A binder for this site on the nucleoside 2-deoxyribosyltransferase-like protein from unclassified Dolichocephalovirinae faced a chemically mixed surface. Acidic and basic side chains lay among a few aromatic and aliphatic ones, and any polar group covered by a partner would need compensation for the water it lost.

The target sequence was: MRRKTLHVTPPKRVERPEDDRRPSIFLAGTIDMGLSQDWQAIARRSLEGAASVIYNPRRPDWDSSWEQRLDNMEFREQVNWEMDMIQASDLVFIHFEGDSKSPITLGELYWMLATRPEQVVVSCAPQFWRRGNVEVMCDRIGVPLHTDLYDALDHLHSRL

The starting minibinder, 89 residues long, was: PRFPRAKLRRILQKFVDGIAAAGYPRDAAEQTLEEMLEKHAGPNVSRSHLLVRHVHRLQQLGAISPADGERQADYLQERYVDADEAEDR

This is the structural model for those sequences.
């Protein structure tokens, strides 16, 4: 029996335990209240037992009425948490749902491709409105691009 | 490390047994077993991920609804993945 995977959501800041050699993984990607599928839950289940920590920015207590500005403390903490946990994680899994715009996720993709391309796994649905940009970016850097969430999780597991 | 093909088949057969015990069509689960063997025989994947893939395939085939698949994945994880890893030690 492998040690249970720690599931961490904002604003909690839990580091990978020093005695756990399994990688920590950040789930970057579409968070959209209108989606029929919580892809983060699927990824979490897939990674149970295989990752030390899963950093999941999708939190049940997100308040969409928060003004998304620097002077809103809750929003500021969320953005800082995301940036900090991306940098702390061993691997970043990035998934774009087909019926979302995901502008922040596009920014995170650029950031990861520029700084840590060997630690990113990218999944992008064929209907994503900027799939072409994702395709060209991944091809230019040499990072494999997966069309299907489950195929991308297959690849992520090969890296563990 | 990678599962040898024979070990992968044993794991997948336990998923088939678990799905049948939960009341879903055994024949649909068995029908997907060879597909799963071919796709996953080489990669280093966990039992929990194999379960996720098997349930998803059954959802695609219409043998289990998406809502039921999510509920049963947690049950099958505990009963047939966690217990099996303890025995495999």
């Amino acid at each position: 029996m492998r040690r249970k995977t720690l599931h961490v959501t904002p604003p909690k800041r839990v580091e990978r335990p020093e005695d756990d050699r399994r990688p920590s993984i950040f789930l970057a990607g579409t968070i959209d209240m209108g989606l029929s599928q919580d892809w983060q839950a699927i990824a979490r289940r897939s990674l149970e037992g295989a990752a030390s920590v899963i950093y999941n920015p999708r939190r049940p207590d997100w308040d969409s009425s928060w003004e998304q500005r620097l002077d809103n403390m809750e929003f500021r903490e969320q953005v800082n948490w995301e940036m900090d946990m991306i940098q702390a994680s061993d691997l970043v899994f990035i998934h774009f749902e087909g019926d979302s715009k995901s502008p922040i996720t596009l920014g995170e993709l650029y950031w990861m491709l520029a700084t840590r391309p060997e630690q990113v796994v990218v999944s992008c649905a064929p209907q994503f409105w900027r799939r072409g940009n994702v395709e060209v970016m991944c091809d230019r850097i040499g990072v494999p691009l997966h069309t299907d969430l489950y195929d991308a999780l297959d690849h992520l597991h090969s890296r563990l | 490390p990678r599962f040898p093909r024979a070990k992968l088949r044993r794991i997948l057969q336990k998923f088939v047994d678990g799905i049948a015990a939960a009341g879903y069509p055994r024949d649909a689960a068995e029908q997907t077993l060879e597909e799963m063997l071919e796709k996953h025989a080489g990669p280093n994947v966990s039992r929990s991920h194999l379960l996720v893939r098997h349930v998803h395939r059954l959802q695609q085939l219409g043998a289990i609804s998406p809502a039921d698949g999510e509920r049963q994945a947690d049950y099958l994880q505990e009963r047939y993945v966690d217990a099996d890893e303890a025995e495999d030690r």

Every structure and effect described here came from computational prediction, and none was measured.

In the starting model, the binder's third helix laid H49, V52, R53 and H56 against the target. On either side, binder K39 paired with target D154, and binder E70 and D74 with target R45. Each step made one or two swaps in the baseline, the best design up to that point.

The first step combined V45D and H49A, which sharply lowered predicted affinity. Binder V45, in a loop, had no stable contact, whereas H49 had hydrogen-bonded to target S46 and D154 and rested against L153 and H157. The variant could not be placed reliably. Loss of the histidine seemed the likelier cause, although the swaps were not separated.

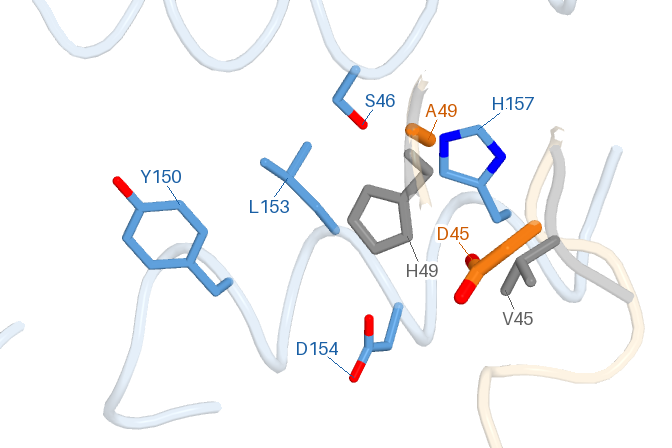
H49A and V45D are overlaid on the earlier pose, with old side chains gray, new ones orange, and target S46, Y150, L153, D154 and H157 blue. Only one of the repeated predictions is pictured each time, with dashes for its possible hydrogen bonds; some don't hold up in repeat predictions, and the text doesn't count them.

Owing to S46E and S48Q, the modelled complex weakened greatly. The binder's loop residue S46 had only grazed target S46 and H157, while S48, on helix 3, had hydrogen-bonded to the backbone of target S46 and E48. No dependable pose emerged. Glutamine may have been too long for those bonds, or glutamate unwelcome near the target's acids.

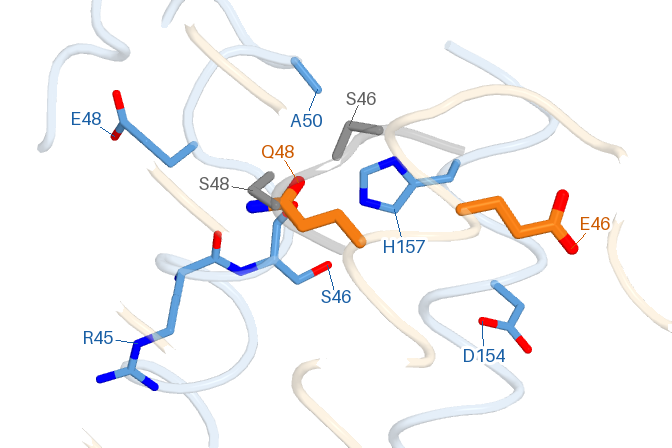
S46E and S48Q are overlaid on the earlier pose beside target R45, S46, E48 and H157.

The affinity of the variant carrying S48R and R53K was estimated to be far below the baseline's. Besides replacing the same serine, it removed an arginine that had formed salt bridges with target D151 and D154, lain against Y150 and bonded to its backbone. Lysine keeps the charge but lacks the broad guanidinium group. With no trustworthy pose, neither swap could be blamed alone.

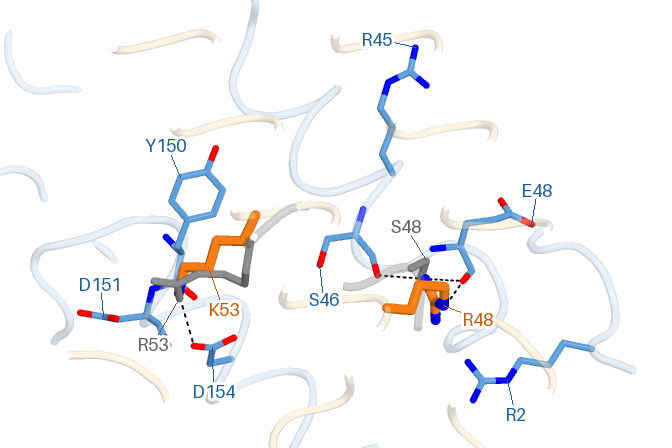
S48R and R53K appear with target S46, E48, Y150, D151 and D154.

With R53Y and E85M on the binder, predicted binding was down against the baseline. Tyrosine could not reproduce the arginine's salt bridges, and methionine removed a helix 4 charge that had lightly touched target R2. The former looked the greater loss, but the variant's placement was uncertain.

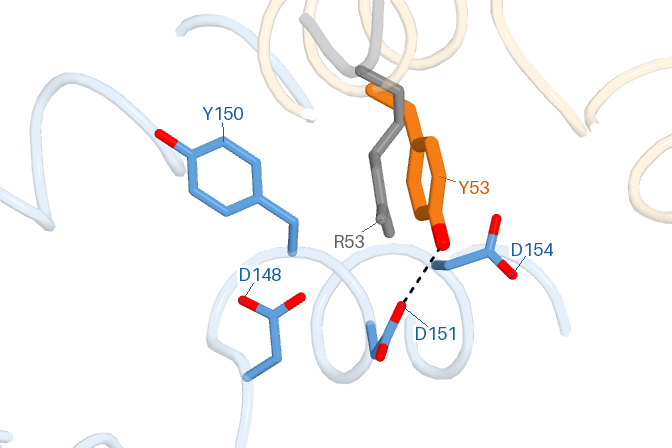
R53Y is shown with target D148, Y150, D151 and D154.

What Q77N did was reduce predicted binding. The shorter amide on helix 4 gave up a marginal contact with target E48, and packing against target R45 shifted from binder A73 to E70. These small changes did not clearly explain the decline, and the starting design remained the baseline.

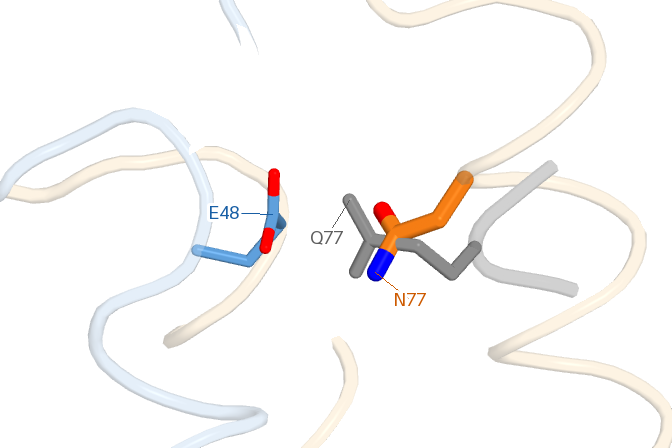
Q77N is shown with target E48.

When it came to V55I, computed binding improved, and the swap was kept. Neither side chain at this helix 3 position made steady contact with the target, so the contacts offered no explanation. The extra methyl group may have improved packing within the binder.

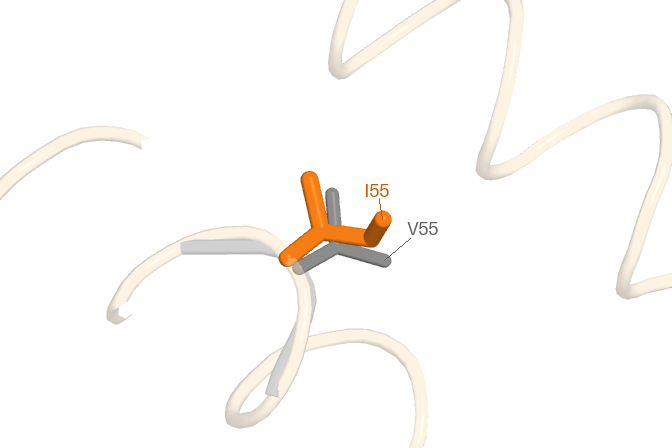
V55I is shown with no target residue near enough to draw.

The next swap, S46T, raised predicted affinity and was also carried forward. In the current baseline, the binder's serine had hydrogen-bonded to the backbone of target S46. Threonine instead brushed target R2, S46, E48, A50 and H157. Its small, branched side chain may have steadied the loop or offered a little more surface.

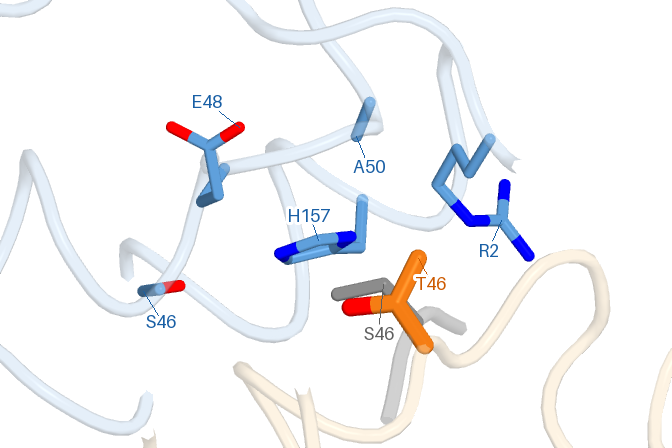
Binder S46T appears among target R2, S46, E48, A50 and H157.

Owing to V52Q, the predicted complex weakened markedly. The helix 3 valine had nestled against target R45, S46 and Y150. Glutamine retained only the R45 packing and added a hydrogen bond to the backbone of target I42. Binder N44, T46 and S48 gained contacts, but R53 lost its bond to the target Y150 backbone, and binder E70 and A73 released target R45. A longer, polar residue apparently unsettled its surroundings.

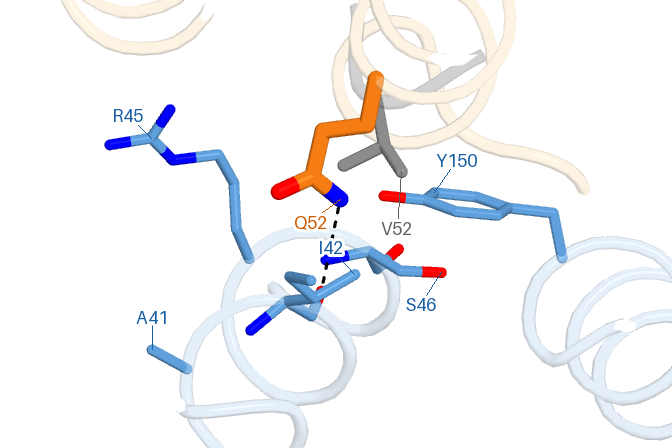
V52Q is shown with target A41, I42, R45, S46 and Y150.

The S65T variant's affinity was estimated to be close to the baseline's. Neither hydroxyl-bearing residue at this loop position engaged the target consistently, which fitted the neutral result, and the swap was not adopted.

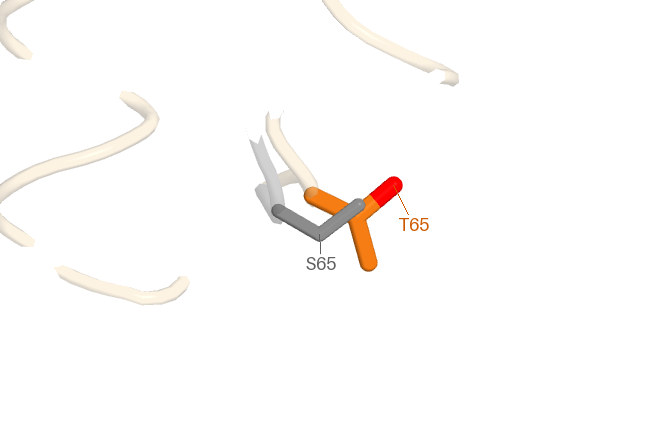
S65T is shown without any nearby target residue.

With A73V on the binder, predicted binding fell. The helix 4 alanine had both touched target R45 and hydrogen-bonded to it through its own backbone. Valine kept the packing, but that bond disappeared, as did binder E70's salt bridge to R45. The added bulk probably displaced the arginine from its polar partners.

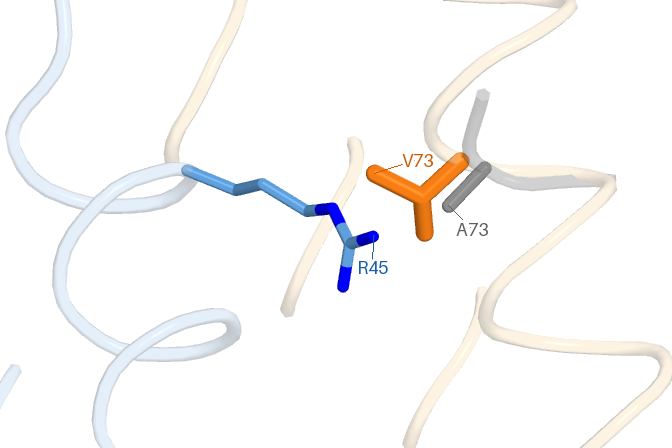
A73V appears beside target R45.

The V52N swap lowered expected affinity steeply. Where valine had lain against target R45, S46 and Y150, asparagine yielded no reliable pose. Since both a short and a long amide had fared badly, lost hydrophobic character seemed a better explanation than length alone.

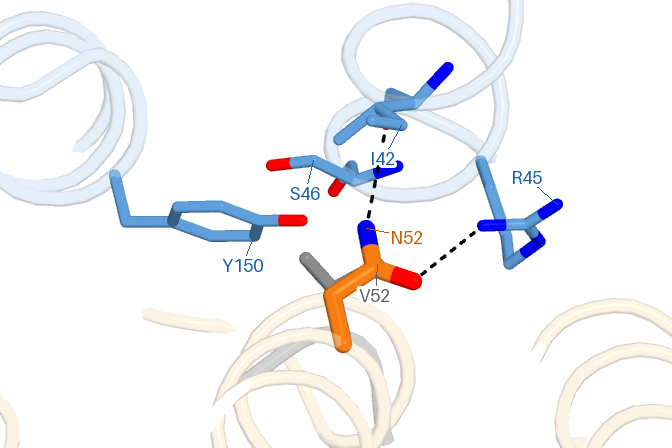
V52N is shown with target I42, R45, S46 and Y150.

As for H40F with R89Y, modelled binding got better, and both entered the baseline. On helix 2, phenylalanine leaned against target D154 where histidine had made no lasting contact. Its neighbour K39 regained the salt bridge to D154 seen in the starting model. At the binder's C-terminus, tyrosine exchanged arginine's contact with target M1 for packing and a hydrogen bond with R2. This step alone could not apportion the credit.

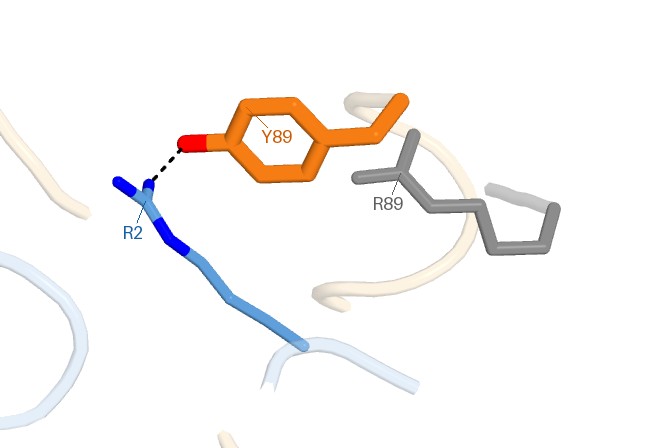
R89Y is shown by target R2, with the earlier binder overlaid on the new pose.

The reversal Y89R left predicted affinity essentially unchanged. Arginine returned to target M1, giving up the tyrosine's interactions and bringing a like charge near target R2. Because this cost so little, H40F probably accounted for most of the preceding gain. The baseline retained Y89.

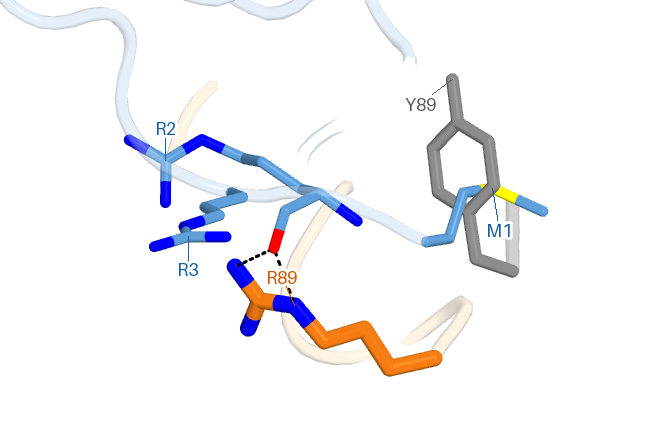
Y89R is shown by target M1, R2 and R3, with the earlier binder overlaid on the new pose.

With S65T and Y89R together, the modelled complex stayed about as strong as before. Binder T65 again found no steady partner, and R89 again traded target R2 for M1. Both positions appeared tolerant of these swaps, and neither swap was kept.

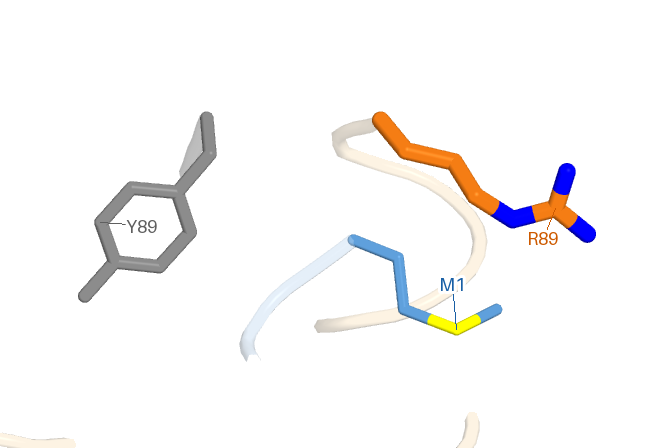
Y89R is shown by target M1, with the earlier binder overlaid on the new pose.

The R53Q variant's affinity was estimated to be lower than the baseline's. Glutamine hydrogen-bonded to target D154 and the Y150 backbone, but lacked the salt bridges and the packing against Y150. Binder H49 gained packing with target D154, while binder N44 lost its bond to the target L160 backbone and binder T46 left target H157. Neutral hydrogen bonds seemingly could not replace arginine's charge and reach.

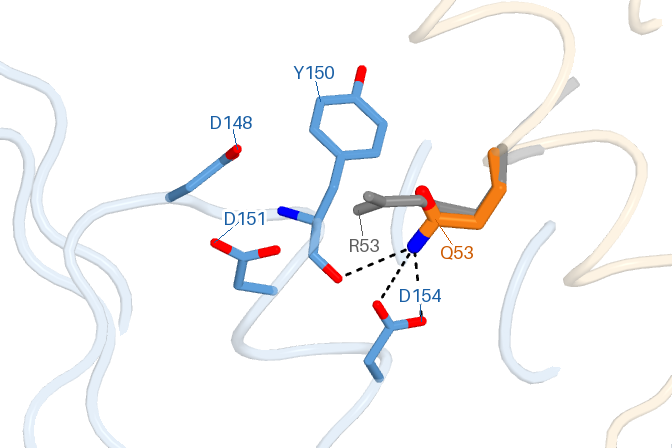
R53Q appears with target D148, Y150, D151 and D154.

The best design overall carried H40F, S46T, V55I and R89Y, and was predicted to bind far better than the start, with a confidently modelled interface. Its sequence was: PRFPRAKLRRILQKFVDGIAAAGYPRDAAEQTLEEMLEKFAGPNVTRSHLLVRHIHRLQQLGAISPADGERQADYLQERYVDADEAEDY

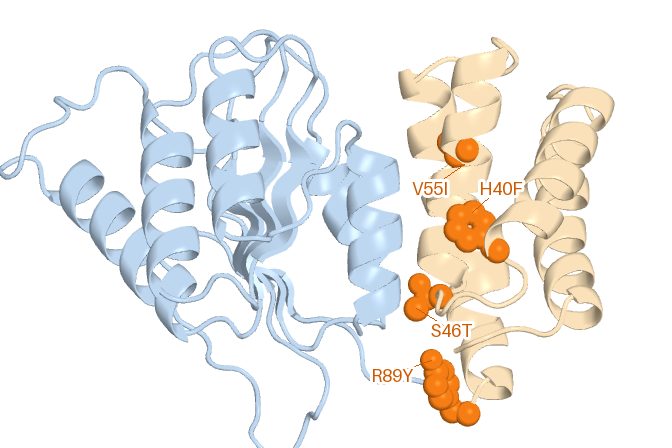
The final complex shows the target in pale blue and the binder in pale orange, with the changed side chains as orange spheres.

The predictions favored an interface centred on the binder's third helix, with a compact hydrophobic residue at 52 against target R45, S46 and Y150, and arginine at 53 reaching target Y150, D151 and D154. Binder H49 and S48 seemed worth preserving, although each was changed only in a pair, and H56 added untested packing with target Y150. Around this core, the preferred design offered complementary charges, K39 toward the target's aspartates and E70 and D74 toward target R45, with a small alanine at 73. Phenylalanine at binder position 40, threonine at 46 and isoleucine at 55 were favored, whereas the residues tried at 65 and 89 mattered little. The predictions argued against polar amides at 52, loss of arginine at 53, added bulk at 73 and a shorter amide at 77.